The target is a copper(I)-binding protein from Pseudomonadota.

Target sequence: MKTLFRTAAFALFATSLSFSAIAHDHSKMGQNDAAAMSEEMMEPVEAGDLTLSDAFTRATLPGAKVGGGYLKIANSSSEADRLIGGSSPAAERVEVHEMKMDGNVMQMRQLKDGLEIPAGGSAELTPGGLHLMLMNITKPLKEGDMIPVTLEFAKAGKVEVQFMVGAANASSMEHN

Starting minibinder sequence: DDERTVTIRREGDRIEVTLERRVDGRTTRYPPLRFSSLAEMMAYPGRTPPADPDGNENFINTAMEDFYLQLQ

Folding the sequences together gives this model.
Amino acid sequence: MKTLFRTAAFALFATSLSFSAIAHDHSKMGQNDAAAMSEEMMEPVEAGDLTLSDAFTRATLPGAKVGGGYLKIANSSSEADRLIGGSSPAAERVEVHEMKMDGNVMQMRQLKDGLEIPAGGSAELTPGGLHLMLMNITKPLKEGDMIPVTLEFAKAGKVEVQFMVGAANASSMEHN
Amino acid sequence: DDERTVTIRREGDRIEVTLERRVDGRTTRYPPLRFSSLAEMMAYPGRTPPADPDGNENFINTAMEDFYLQLQ
Repeated sequence: MKTLFRTAAFALFATSLSFSAIAHDHSKMGQNDAAAMSEEMMEPVEAGDLTLSDAFTRATLPGAKVGGGYLKIANSSSEADRLIGGSSPAAERVEVHEMKMDGNVMQMRQLKDGLEIPAGGSAELTPGGLHLMLMNITKPLKEGDMIPVTLEFAKAGKVEVQFMVGAANASSMEHN
Repeated sequence: DDERTVTIRREGDRIEVTLERRVDGRTTRYPPLRFSSLAEMMAYPGRTPPADPDGNENFINTAMEDFYLQLQ
């Protein structure tokens, strides 16, 4: 909020000349660039007819070599797409997994053929359901980190998304 | 191809964790892990860890964490 008021004030006075200094008048404040990038990472990513939003991971337990990834994927196309998998510098590979709960039994498995994103529909990847698995992570995922993940879709191709590392307890998932 | 399925069964306080892995059409069923409580299960990664050349232990540990969180 305070940063937005400072930025707006500068933008107003520099209307006649601020576009001339877009790259530099204010790149001297690396903190402002970081804040702007954080705000952009909260916004959905558009890739053709796909909209990817709310991307996050959980902080890993000590010694964990895998991490979960979650997001929403909306498809405005009249044709279905398919999430095949992905990649990240934070992991050896990224796979699509499914968790199912049936009373006293839980089963988690890989969706080897990927995940369909229905025409005009969506898919939600959530803890306890469909999710990404970052296999053989290179370092523990720490709350507050941003993890780049490139998702691969059969039709849309490769889409890079920034995943925010949240708390290990997934406090936002407990409200659902 | 390399596919993993973890199944966690709970009966009373007892928990059984089973890993099945399919590589190029060949299925390996690993010996199950058995715990007498959720607390014992959640302490598993903090014990003396065995060698984990395939990353199977970490895959199992993630499944146990997810199972625990679903019960909360």

All structures and outcomes here are computed predictions, not experimental measurements.

## Step 1: R4H and R10K

In the binder's first strand, R4 lies near the like-charged target R93, and R10 shares a backbone hydrogen bond with target N104. After R4H and R10K, does the binder bind more or less avidly?

Prediction: Apparently neither; modelled binding looks unchanged. H4 only grazes the target, while K10 keeps the backbone pairing. Any relief from charge repulsion brings no net gain, and the starting design remains the parent sequence.

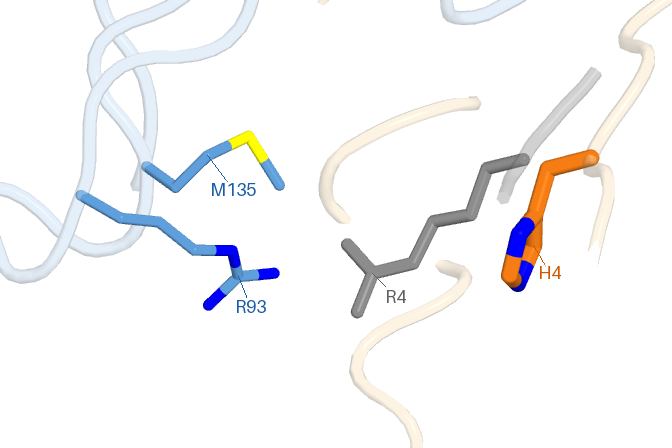
R4H with target R93 and M135, showing the old side chain in gray, the new in orange and target residues in blue. Throughout, dashed lines are the polar contacts of just the one model drawn; the discussion ignores those that don't recur across predictions.

## Step 2: N58Y and E65Q

In the binder's second helix, N58 rests against target A64, K65 and V66, and E65 against target L61. How does predicted affinity change with N58Y and E65Q?

Prediction: It holds steady. Y58 instead meets target M135, and Q65 meets target V66, perhaps an even trade. Neither substitution is kept.

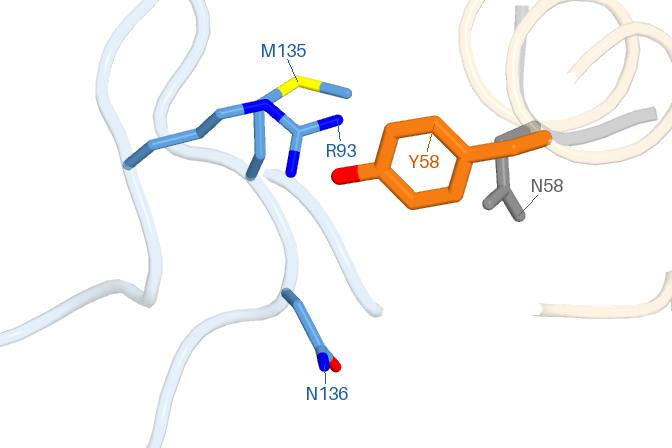
N58Y near target R93, M135 and N136, with the old binder overlaid on the new pose.

## Step 3: I8F

Binder strand residue I8 touches target M106 and pairs with its backbone. Is I8F likely to harm binding?

Prediction: No, the expected effect is neutral. F8 retains both interactions, although the binder shifts. Backbone pairing may matter more here than side-chain size. I8 stays.

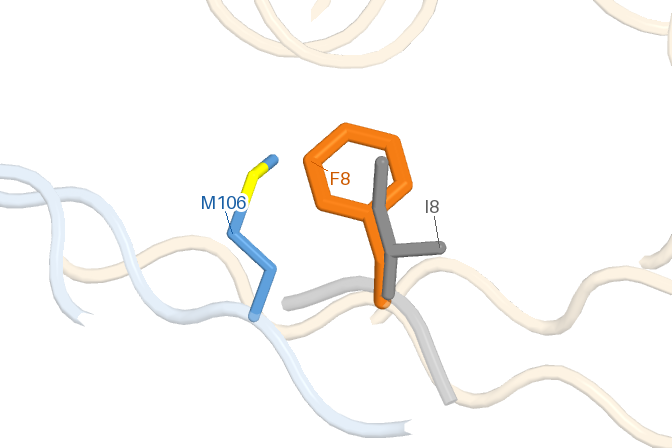
I8F beside target M106.

## Step 4: A63T

Binder helix residue A63 lies against target M108. After A63T, is binding more or less avid?

Prediction: Apparently neither; computed binding is about the same. T63 also reaches target M106, but losses elsewhere, including binder D66's salt bridge to target R58, may offset this. A63 stays.

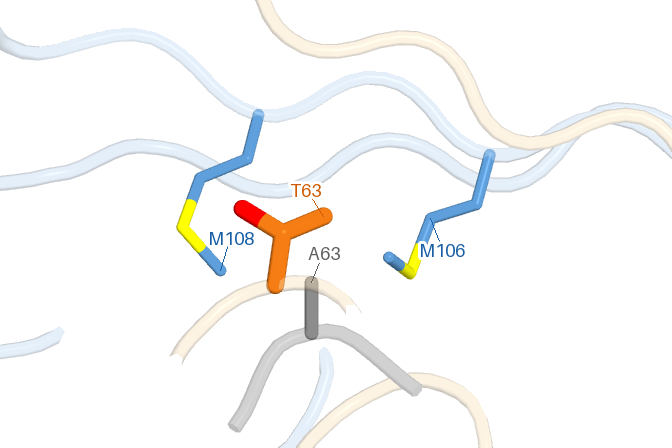
A63T with target M106 and M108.

## Step 5: T62A

Binder helix residue T62 contacts target V66 and M133. What does T62A do to predicted affinity?

Prediction: Predicted affinity rises. A62 keeps both contacts and adds target M108. Binder R4 and D66 gain hydrogen bonds to target Q110 and H131 respectively, though D66 loses its salt bridge. A small nonpolar side chain probably lets the helix settle better on this hydrophobic patch. T62A enters the parent sequence.

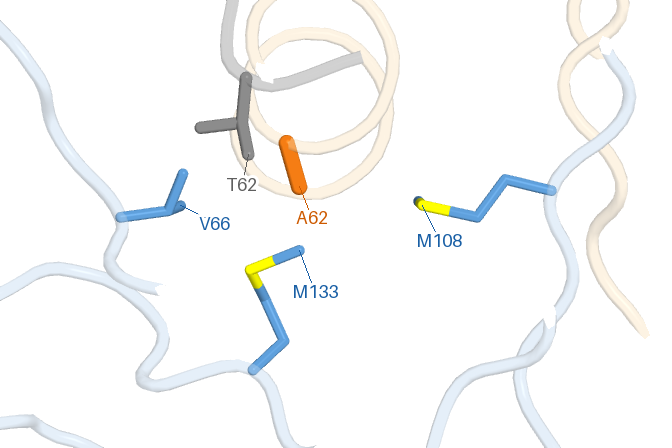
T62A with target V66, M108 and M133.

## Step 6: F59Y

Binder helix residue F59 sits against target H97, M108, R109 and Q110. Is F59Y likely to harm binding?

Prediction: No, it is predicted to be neutral. Y59 touches target H97 and M135 and hydrogen-bonds to target E95, while binder R4 loses its bond to target Q110. These changes may cancel. F59 stays.

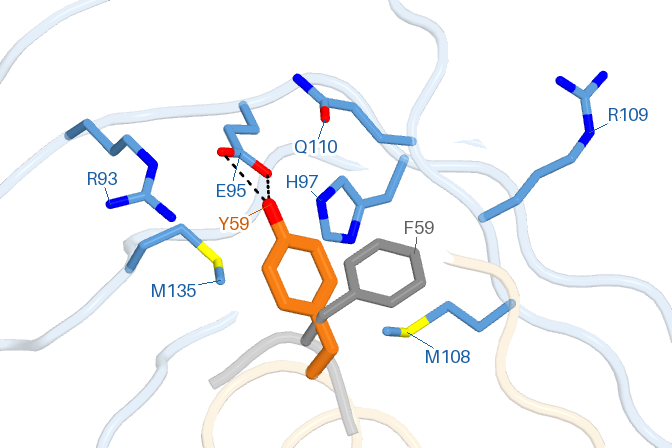
F59Y amid target residues including E95, H97, M108, Q110 and M135.

## Step 7: R4H

Binder R4, still near target R93, now hydrogen-bonds to target Q110. After R4H alone, does the binder bind more or less avidly?

Prediction: Less avidly, the modelling suggests. The shorter H4 loses that bond and only brushes the target. The parent sequence in step 1 had no such bond to lose, which may explain the difference, though R10K was also present then. R4 stays.

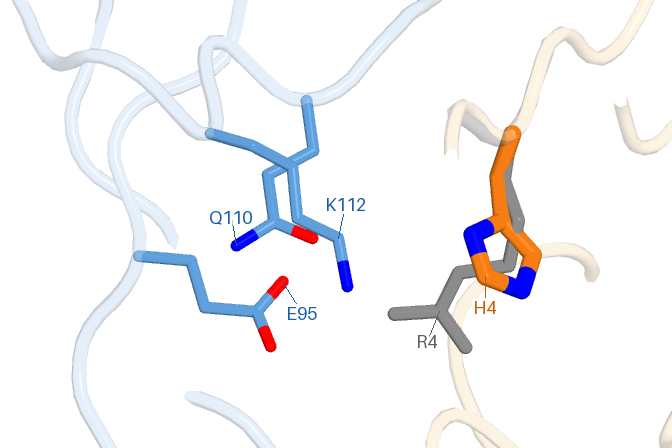
R4H near target E95, Q110 and K112.

## Step 8: A62V

Binder A62 nestles against target V66, M108 and M133. How does predicted affinity respond to A62V?

Prediction: It falls. V62 loses target M108, and binder R4's bond to target Q110 disappears. Valine branches like threonine but is nonpolar, so bulk is probably their shared drawback. A62 stays.

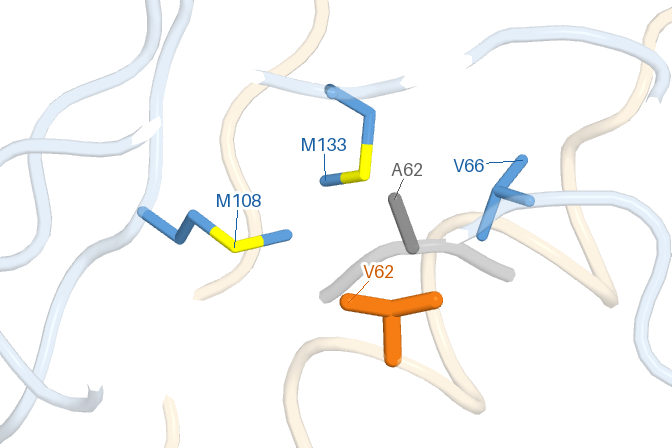
A62V with target V66, M108 and M133.

## Step 9: R4E

Binder R4 bonds to target Q110 while lying near the positive target R93. Is the charge reversal R4E likely to harm binding?

Prediction: Yes, harm is expected. E4 makes little contact and no salt bridge, and binder A62 loses target M108. Arginine's reach seems to outweigh any repulsion, so R4 stays.

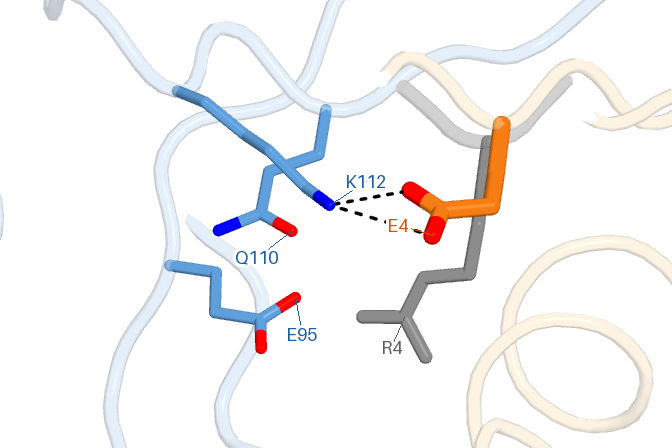
R4E near target E95, Q110 and K112.

## Step 10: E65V and D66N

On the binder's helix, E65 skims target A64 and V66, while D66 touches target M99 and hydrogen-bonds to target H131. After E65V and D66N, is binding more or less avid?

Prediction: Modelled binding seems more avid. V65 settles against target V66 and N66 preserves the aspartate's contacts, although binder A62 loses target M108. Shedding negative charge beside hydrophobic residues may help, but neither substitution can be credited alone. Both enter the parent sequence.

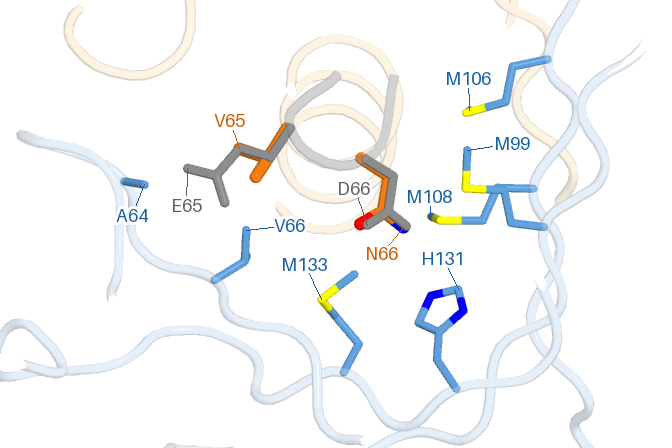
E65V and D66N with target residues including A64, V66, M99 and H131.

## Step 11: L69Y and Q70K

Near the end of the binder's helix, L69 touches target L61 and Q70 touches target M99. How does predicted affinity change with L69Y and Q70K?

Prediction: Predicted affinity falls. Both contacts persist, Y69 hydrogen-bonds to the backbone of target A59, and K70 reaches target M101. These contacts do not explain the decline. Neither substitution is kept.

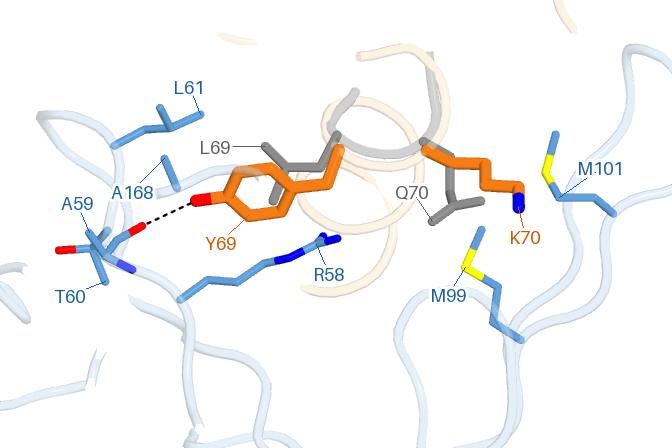
L69Y and Q70K with target residues including A59, L61, M99 and M101.

## Step 12: A62R

Binder A62 now contacts target V66, M133 and M135. Is A62R likely to harm binding?

Prediction: Yes, the predicted harm is large. R62 adds contact with target H97 and a salt bridge to target E95, while binder F59 loses target Q110. Fitting a long, charged side chain into this hydrophobic patch probably costs far more than the bridge returns. A62 stays.

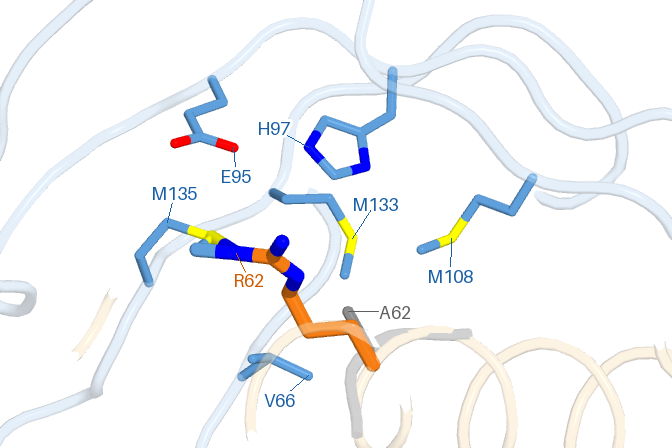
A62R with target V66, E95, H97, M108, M133 and M135.

## Step 13: A63Q

Binder A63 still rests on target M108. After A63Q, does the binder bind more or less avidly?

Prediction: Far less avidly, as modelled. Q63 keeps that contact, but binder F59, A62 and F67 lose target M108, M133 and M101 respectively. Threonine was tolerated earlier, so the longer glutamine may exceed the available room and disturb the helix's fit. A63 stays.

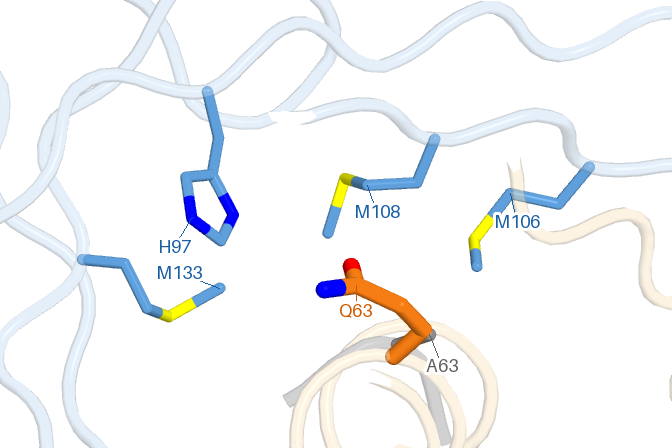
A63Q with target H97, M106, M108 and M133.

## Step 14: F67Y

Binder helix residue F67 lies against target M101 and M106. What does F67Y do to predicted affinity?

Prediction: It holds steady. Y67 touches the same methionines, suggesting that the ring does the work and the hydroxyl adds little. F67 stays.

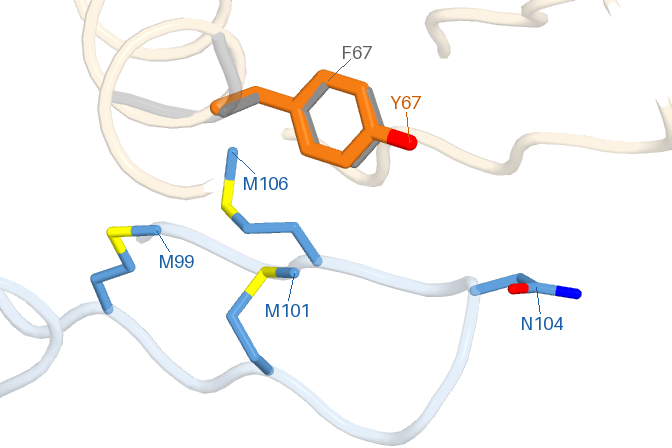
F67Y with target M99, M101, N104 and M106.

## Step 15: N58L

Binder helix residue N58 now makes only glancing contact with target K65, V66, R93, M135 and N136. Is N58L likely to harm binding?

Prediction: No, a benefit is expected. L58 fits against target K65, V66, M135 and N136, and binder loop residue T48 gains contact with target K65. Leucine probably covers the nonpolar surface here better than asparagine, or than the bulkier tyrosine tried alongside E65Q. N58L is kept.

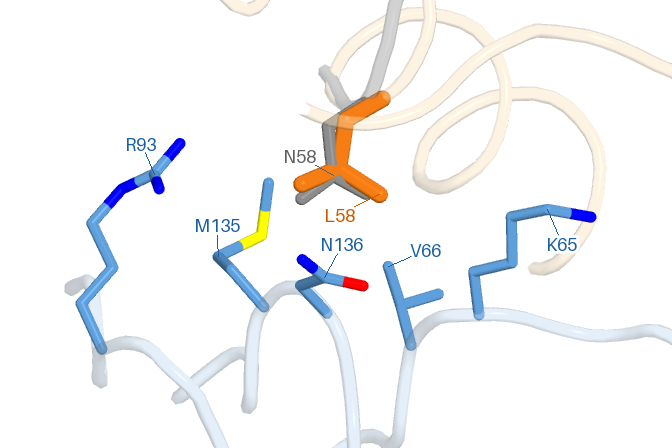
N58L with target K65, V66, R93, M135 and N136.

## What the predictions favor

The best design carries N58L, T62A, E65V and D66N. It is predicted to bind far better than the start, with a confidently modelled interface.

Final sequence: DDERTVTIRREGDRIEVTLERRVDGRTTRYPPLRFSSLAEMMAYPGRTPPADPDGNELFINAAMVNFYLQLQ

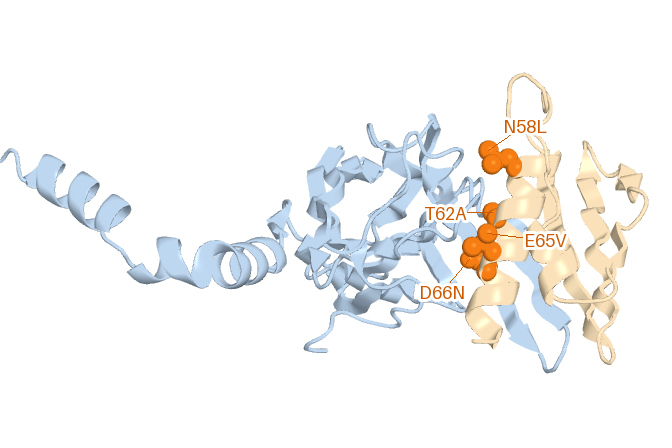
The final complex, with the target pale blue, the binder pale orange and side chains that differ from the start as orange spheres.

The predictions favor a binder strand whose positions 6, 8 and 10 pair with the backbone of target M108, M106 and N104, beside a helix covering the target's methionine-rich face. On the strand, position 4 does best with arginine once it can reach target Q110.

On the helix, they favor leucine at 58, alanine at 62, a small residue at 63, and valine at 65 together with asparagine at 66. Phenylalanine and tyrosine serve about equally at 59 and 67. They disfavor combining L69Y with Q70K and, above all, long side chains at 62 or 63, even one that offers a salt bridge.